# Editing a nanobody against a DUF433 domain-containing protein

The target is a DUF433 domain-containing protein from Thermoproteota, possibly one domain of it: MPVVKTPGVLGGSARIEGTRIAVWMIVSLIRSGWTVEQILEEYPGLTREQVEEALAYYEEHRDEVDGEIERADELWEIGKRHSEADLRAREAEEALRRALREAG

The starting nanobody, numbered sequentially along its chain, is: DVQLVESGGGLVQPGGSLRLSCAYSGSYYYILLVDWYRQAPGKERELVAGIDSIYDDYADSTNYADSVKGRFTISRDSAKNTVYLQMNSLKPEDTAVYYCNALAGGRRSISPYWGQGTQVTVSS

Here is the predicted structure of the unmutated complex.
Amino acid sequence: MPVVKTPGVLGGSARIEGTRIAVWMIVSLIRSGWTVEQILEEYPGLTREQVEEALAYYEEHRDEVDGEIERADELWEIGKRHSEADLRAREAEEALRRALREAG
Amino acid sequence: DVQLVESGGGLVQPGGSLRLSCAYSGSYYYILLVDWYRQAPGKERELVAGIDSIYDDYADSTNYADSVKGRFTISRDSAKNTVYLQMNSLKPEDTAVYYCNALAGGRRSISPYWGQGTQVTVSS
């Protein structure tokens, strides 16, 4: 299968080989109402076969991929609780903390 | 909706350097990742480099196509909502339109977004 896992690439998530498109991202788009044709139009370098193999991987590894989607849903819930301005302020604070850790 | 604007392209001699910028703005809750792609005339769009912090809250994770490893560096300045691609030791084969791609979490779910591209020409 052209689905691969590589340590350090997307946290080791199952992804389409040669891309940074994880299987869970494809499944999330489909769940959001995207068709395979829309995905192919949005990502011109993907083939139908690659998308279908990602979906086949999902059928065999549902718990793994659903767990990844659940983590992404948590990020969405956190962001939803904050306004756009609050989210941008929080990102700036984290960048500052990161920079201070690196300097210290 | 997220808007992505690439800049920094131009004409450069082989061995030269350029820094591309991808400024993102608009209505979103978070940016999951930002990737640089490129497309030469008559060729498929290909991944060049990517950056994310999805899997480590405290550090950016970066990845590169083999053809650019050691020559290109992707980085992010979150305070400026900008991702950079530093391109060194440029070769004629690097000539392409470079596109910024982001996967962002918005009101309902994640969605991909693309900039309009910036031309890089490496002329011997």

All structures and outcomes here are computed by a structural model and have not been verified by measurement.

## Round 1

Is Ser111→Gly, in the binder's CDR3, likely to strengthen predicted binding?

Result: No, it is probably neutral, and the starting design remains the parent sequence, the one to beat. Serine only grazes the target's Leu29, while glycine grazes Leu29 and Trp34, so the side chain seems to contribute little.

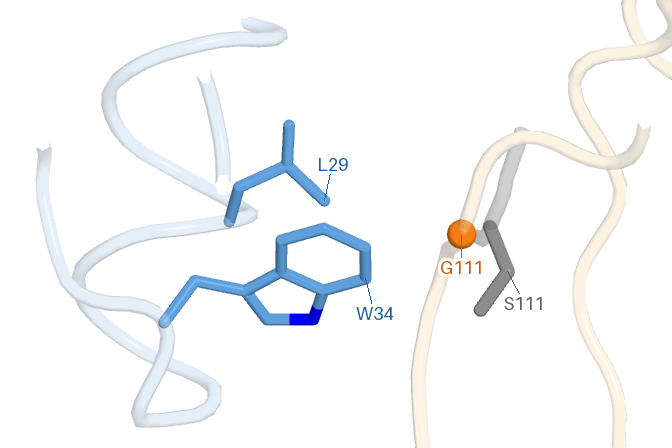
Ser111→Gly beside Leu29 and Trp34, with the old side chain gray, the new one orange and target residues blue. Here and below, any dashes link polar atoms that lie close in one sampled model; a bond that most other predictions lack is treated as absent in the text.

## Round 2

Does Asp35→Trp, in CDR1, strengthen the binder's predicted hold on the target?

Result: No, predicted binding gets far weaker. Aspartate lies against the target's Arg20 and forms a salt bridge with it. With tryptophan, which is bulky and uncharged, no reliable binding arrangement emerges.

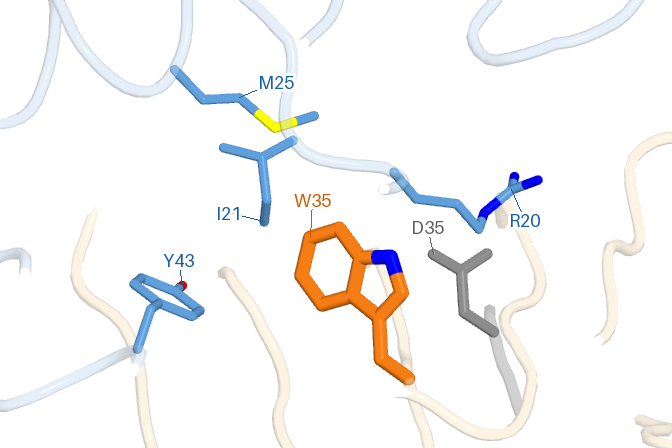
Asp35→Trp with the target's Arg20, Ile21, Met25 and Tyr43.

## Round 3

Is predicted binding enhanced by the Asp35→Gln variant?

Result: No, it is greatly diminished. Glutamine can hydrogen-bond but cannot keep the salt bridge to the target's Arg20, and the binder's placement again becomes uncertain. Both replacements are neutral and larger than aspartate, suggesting a need for negative charge, compact size or both.

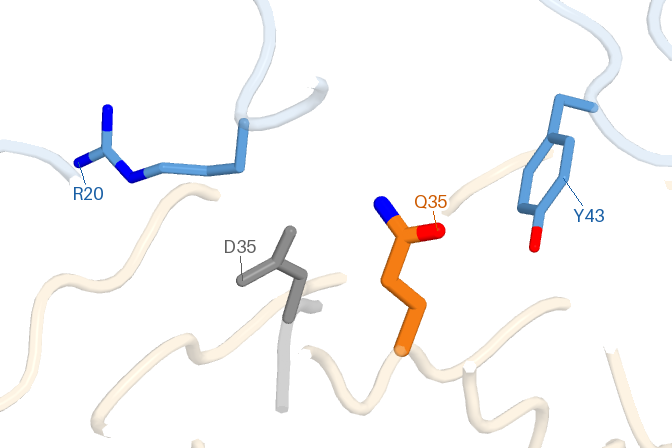
Asp35→Gln with the target's Arg20 and Tyr43.

## Round 4

Can Tyr55→Leu, in CDR2, be expected to benefit engagement of the target?

Result: No, it is predicted to be detrimental. Tyrosine rests on the target's Leu10 and Gly11 and hydrogen-bonds to Trp24. Leucine keeps Gly11 and meets Arg71, but the lost Leu10 contact and hydrogen bond probably matter more.

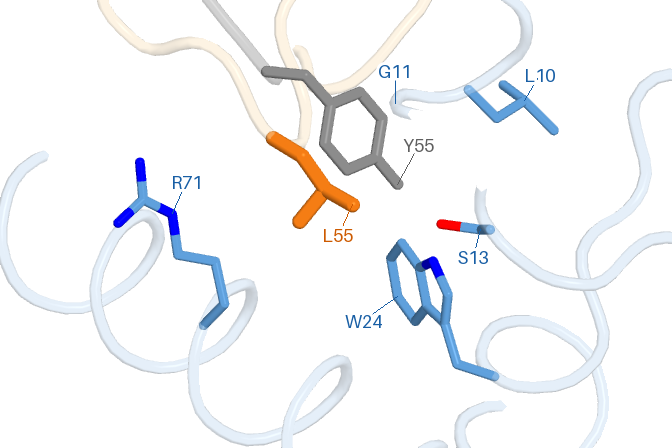
Tyr55→Leu with the target's Leu10, Gly11, Trp24 and Arg71.

## Round 5

Is a variant with Gly50→Gln in CDR2 and Pro112→Leu in CDR3 predicted to bind more tightly, and so worth synthesizing?

Result: No, it is predicted to bind far worse. Gly50 skims the target's Arg20, while Pro112 nestles against the target's Trp34, Glu42 and Tyr43. The variant cannot be placed with confidence. Both edits add bulk, so either could crowd the interface.

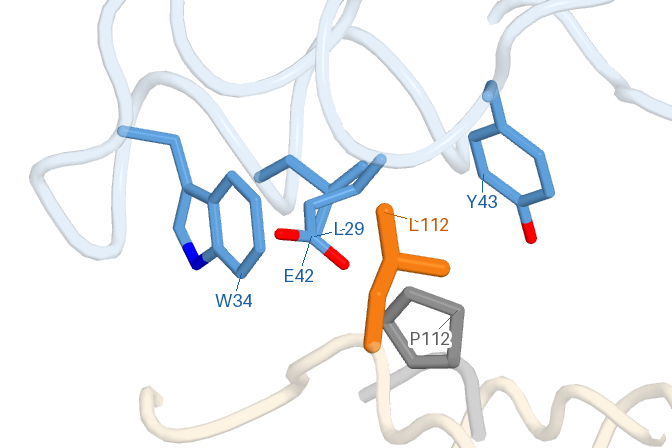
Pro112→Leu with the target's Leu29, Trp34, Glu42 and Tyr43.

## Round 6

Do Val34→Thr in CDR1 and Ile110→Met in CDR3 bring about stronger predicted binding than the parent sequence has?

Result: Yes, stronger binding is predicted, and both edits are carried forward. Val34 has no lasting target contact, whereas threonine brushes the target's Arg20. Methionine keeps isoleucine's contacts with the target's Trp24 and Met25 and trades Ser28 for Leu29. Its flexible chain may suit this nonpolar helix face, but neither edit can be credited alone.

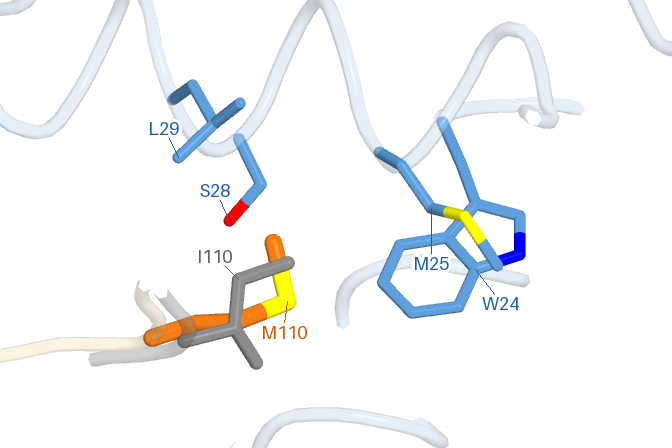
Ile110→Met with the target's Trp24, Met25, Ser28 and Leu29.

## Round 7

Is Pro112→Val likely to strengthen predicted binding?

Result: Yes, likely, and the edit joins the parent sequence. Valine retains proline's contacts with the target's Trp34, Glu42 and Tyr43 and adds Leu29, suggesting that a compact, branched hydrophobe fits well.

Elsewhere, the binder's Leu32 and Ile54 reach the target's Ala72 and Trp24 respectively, and the binder's Asp57 forms a salt bridge with the target's Arg71. The binder's Tyr30 and Met110 give up contacts with the target's Gly79 and Trp24 respectively.

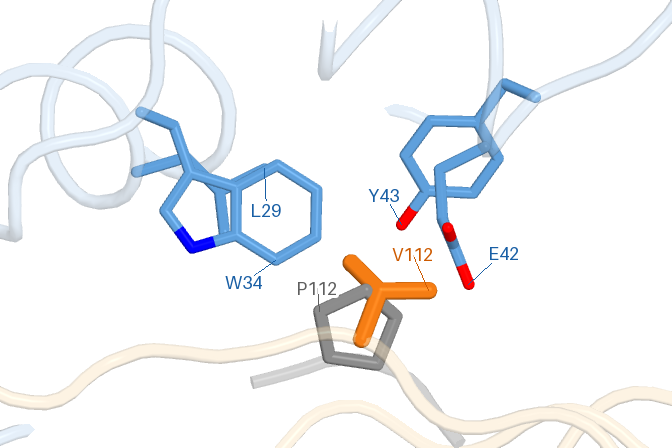
Pro112→Val with the target's Leu29, Trp34, Glu42 and Tyr43.

## Round 8

Does Val112→Asn strengthen the binder's modelled grip on the target?

Result: No, predicted binding gets much weaker, and no dependable complex emerges. Valine sits among the target's Leu29, Trp34, Glu42 and Tyr43. An amide probably pays to shed its water in this largely nonpolar niche and gains little in return.

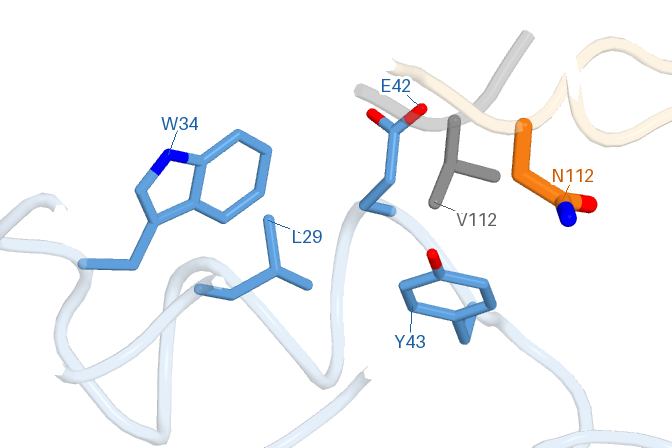
Val112→Asn with the target's Leu29, Trp34, Glu42 and Tyr43.

## Round 9

Is predicted binding enhanced by Tyr29→Met together with Leu32→Ile, both in CDR1?

Result: No, it is diminished. Tyr29 lies along the target's Trp76, Gly79, Lys80 and Ser83, where methionine makes no lasting contact. The binder's residue 32 moves from the target's Ala72 and Leu75 to Trp24. Either edit could loosen the hold on this long helix.

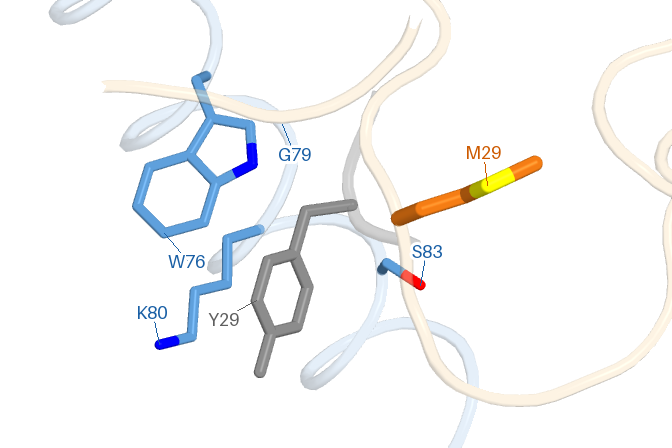
Tyr29→Met with the target's Trp76, Gly79, Lys80 and Ser83.

## Round 10

Can Tyr29→Trp with Arg107→Asp, in CDR3, be expected to benefit engagement of the target?

Result: No, the pair is predicted to be highly detrimental. Tryptophan replaces tyrosine's broad helix contact with only a hydrogen bond from its backbone to the target's Ser83. Arg107 forms salt bridges with the target's Glu70 and Asp73, whereas aspartate merely brushes Lys80. Charge reversal near an acidic patch plausibly hurts, though the edits' effects cannot be separated.

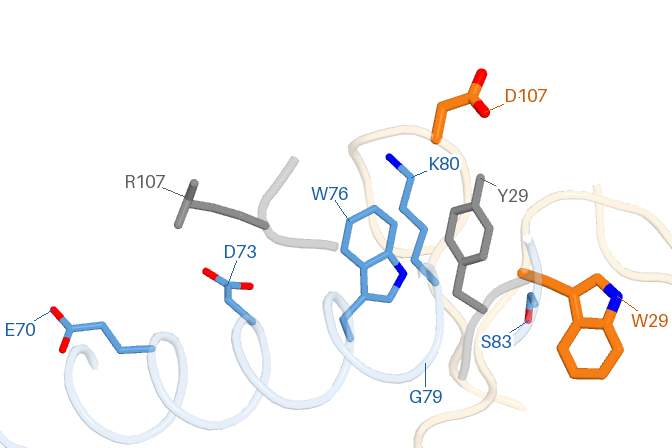
Tyr29→Trp and Arg107→Asp with the target's Glu70, Asp73, Trp76, Lys80 and Ser83.

## Round 11

Is a variant with Leu103→Ile and Val112→Ser, both in CDR3, expected to bind more tightly, and so worth synthesizing?

Result: No, it is expected to bind far worse. Leu103 covers the target's Trp24 and Met25, but isoleucine only grazes Tyr43. Serine keeps the target's Glu42 and Tyr43, hydrogen-bonding to the latter, yet loses Leu29 and Trp34. Both edits sacrifice hydrophobic contact, which the new bond apparently cannot repay.

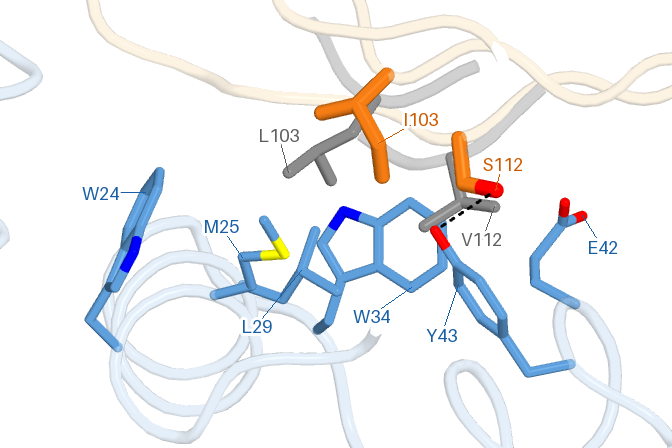
Val112→Ser and Leu103→Ile with the target's Trp24, Met25, Leu29, Trp34, Glu42 and Tyr43.

## Round 12

Does Leu33→Phe, in CDR1, bring about stronger predicted binding than the parent sequence has?

Result: No, predicted binding weakens sharply. Leucine presses against the target's Met25, while the phenylalanine variant finds no trustworthy placement. The rigid ring may be too large for the space.

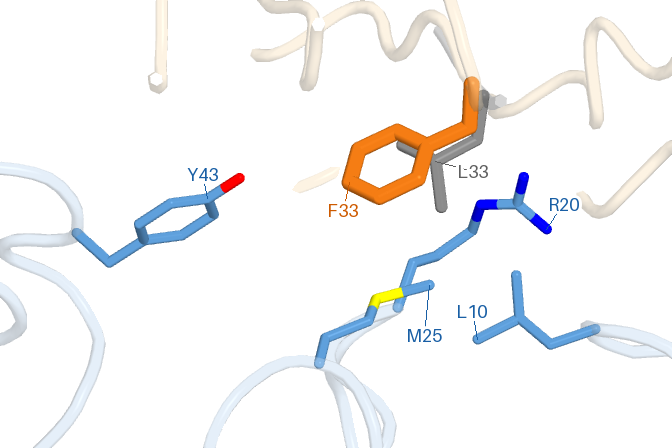
Leu33→Phe with the target's Leu10, Arg20, Met25 and Tyr43.

## Round 13

Is Arg107→Tyr likely to strengthen predicted binding?

Result: No, it is expected to weaken it greatly. Arginine's salt bridges to the target's Glu70 and Asp73 disappear, as does the hydrogen bond from its backbone to Asp73. Tyrosine just skims the target's Trp76. This lone edit, like round 10, points to a preference for positive charge here.

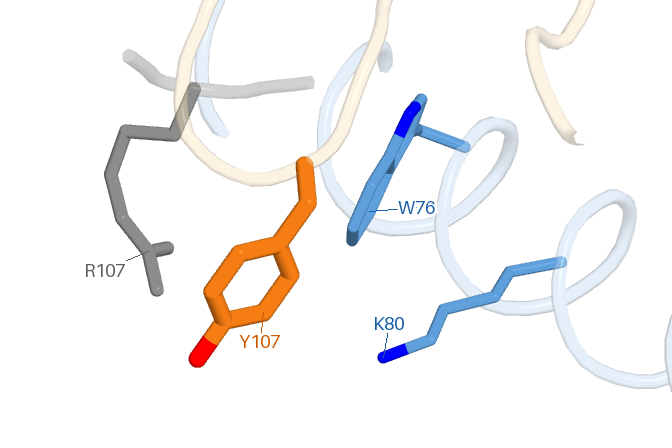
Arg107→Tyr with the target's Trp76 and Lys80, the old binder laid onto the new pose.

## Round 14

Does Leu33→Trp strengthen the binder's predicted hold on the target?

Result: No, predicted binding gets far weaker. Replacing the leucine against the target's Met25 again leaves the binder's position unresolved. Phenylalanine and tryptophan are both hydrophobic, so size or shape is the likelier problem.

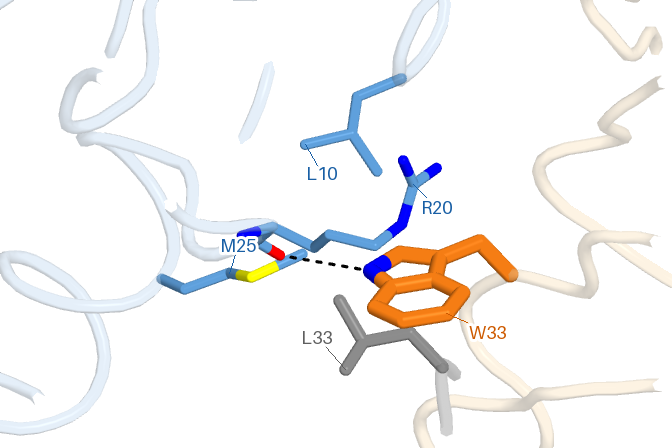
Leu33→Trp with the target's Leu10, Arg20 and Met25.

## Round 15

Is predicted binding enhanced by Gly106→Glu, in CDR3?

Result: No, it is greatly diminished. Glycine passes lightly over the target's Ser32, Asp73 and Trp76, while glutamate holds no stable contact. Such light contacts hardly explain the loss. The loop may need glycine's flexibility, or the target's Asp73 may repel the new charge.

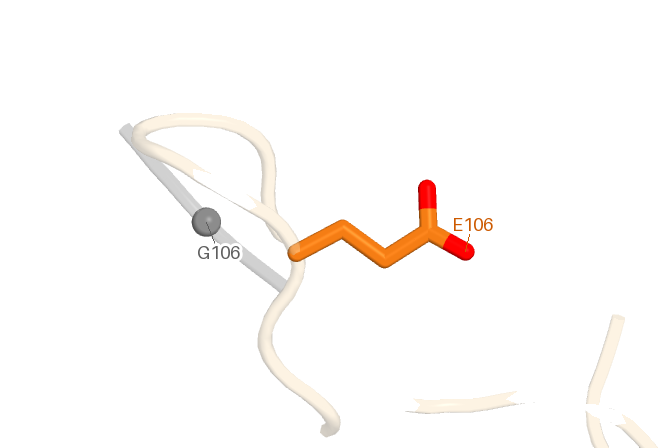
Gly106→Glu, with the old binder laid onto the new pose and no target residue near enough to draw.

## Round 16

Can Tyr55→Leu, applied to the present parent sequence, be expected to benefit engagement of the target?

Result: No, it is again predicted to be detrimental. As in round 4, leucine touches the target's Gly11 and Arg71 but loses Leu10 and the hydrogen bond to Trp24. The repeat suggests that tyrosine's ring and hydroxyl suit this site in both backgrounds.

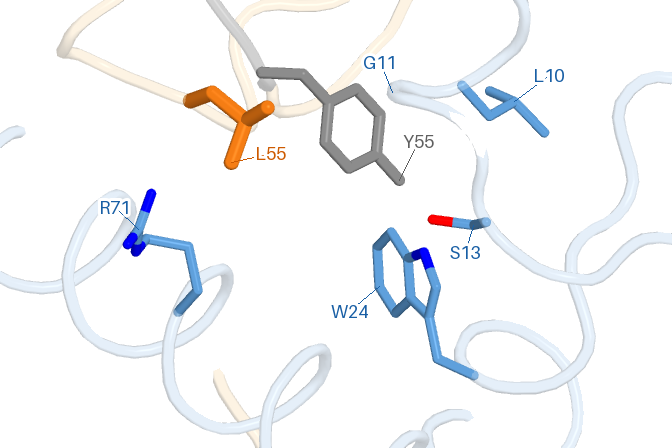
Tyr55→Leu with the target's Leu10, Gly11, Trp24 and Arg71.

## Round 17

Is a variant with Tyr29→Phe and Ile54→Asp, in CDR2, predicted to bind more tightly, and so worth synthesizing?

Result: No, it is predicted to bind worse. Phenylalanine reduces tyrosine's helix contact to a light touch on the target's Ser83. Ile54 leans on the target's Trp24 and Leu75, its backbone hydrogen-bonding to Arg71, and aspartate keeps none of this. A charge seems ill suited to that nonpolar patch, though either edit may be responsible.

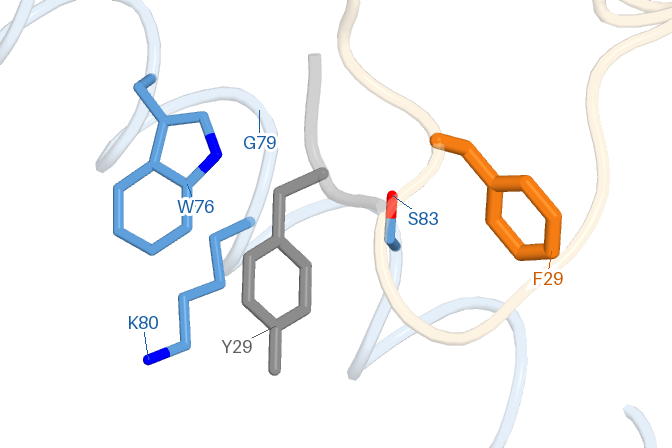
Tyr29→Phe with the target's Trp76, Gly79, Lys80 and Ser83.

## Round 18

Do Tyr29→Phe and Tyr30→Arg, in CDR1, bring about stronger predicted binding than the parent sequence has?

Result: No, predicted binding weakens severely. Phenylalanine only brushes the target's Trp76, again losing tyrosine's broad contact. Arginine keeps Tyr30's partners, the target's Leu75 and Trp76, but may suit them less well than an aromatic ring does. Each edit's share is unknown.

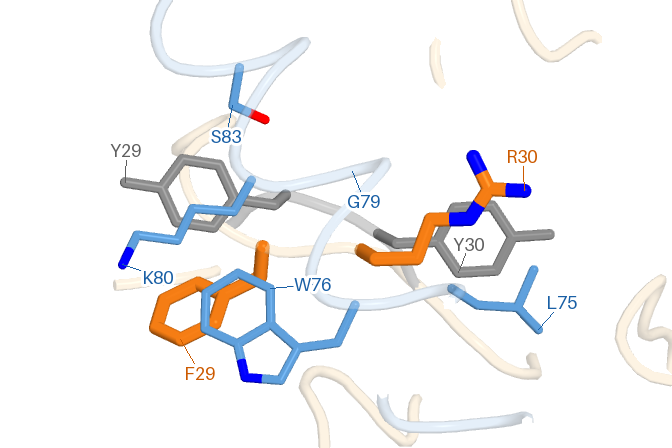
Tyr30→Arg and Tyr29→Phe with the target's Leu75, Trp76, Gly79, Lys80 and Ser83.

## Round 19

Is Tyr29→Arg likely to strengthen predicted binding?

Result: No, it is expected to weaken it greatly. Arginine keeps no lasting contact where tyrosine spans the target's Trp76, Gly79, Lys80 and Ser83. This edit isolates the position, and no replacement tried reproduces that coverage, suggesting that tyrosine's particular shape and hydroxyl matter.

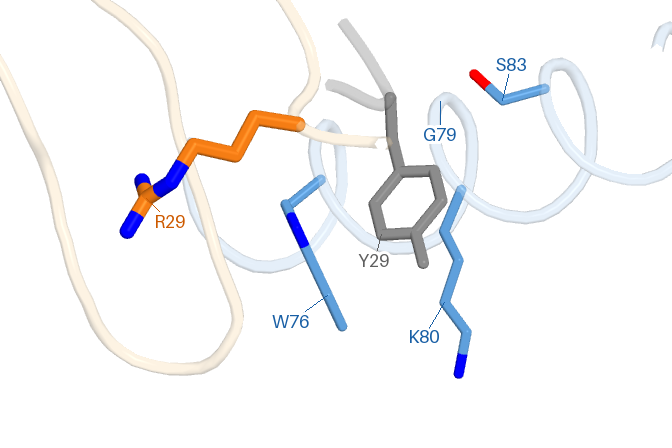
Tyr29→Arg with the target's Trp76, Gly79, Lys80 and Ser83.

## What this target wants from a binder

The best design comes from round 7, carries Val34→Thr, Ile110→Met and Pro112→Val, and is predicted to bind far better than the start, with a confidently modelled interface: DVQLVESGGGLVQPGGSLRLSCAYSGSYYYILLTDWYRQAPGKERELVAGIDSIYDDYADSTNYADSVKGRFTISRDSAKNTVYLQMNSLKPEDTAVYYCNALAGGRRSMSVYWGQGTQVTVSS

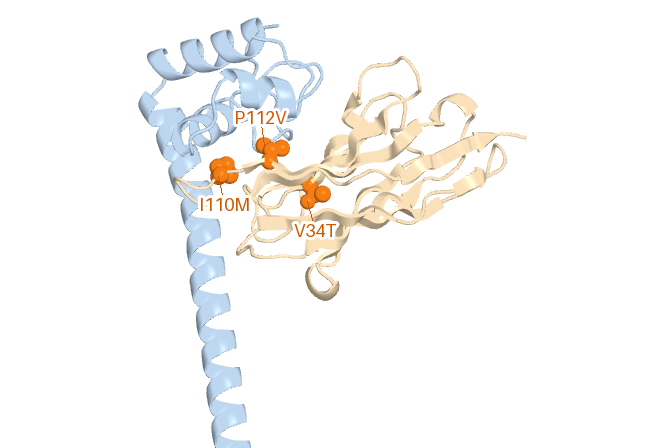
The final complex, with the target pale blue, the binder pale orange and side chains that differ from the start as orange spheres.

The predictions favor complementary charges: the binder's Asp35 facing the target's Arg20, and its Arg107 facing the target's Glu70 and Asp73. The binder's Asp52 and Asp57 also pair with the target's Arg20 and Arg71 respectively, though neither was varied.

They favor well-fitted aliphatic side chains at binder positions 33, 54, 103, 110 and 112, covering the target's Trp24, Met25, Leu29, Trp34, Tyr43 and Leu75. The evidence is clearest for Leu33 and Val112, since the others changed only in pairs. The binder's Tyr29 and Tyr30 suit the target's Trp76 helix, and its Tyr55 suits the target's Leu10, Gly11 and Trp24.

The predictions disfavor removing the binder's charges at 35 or 107, aromatic rings at 33, polar side chains at 112, glutamate in place of Gly106, and replacing Tyr29 or Tyr55.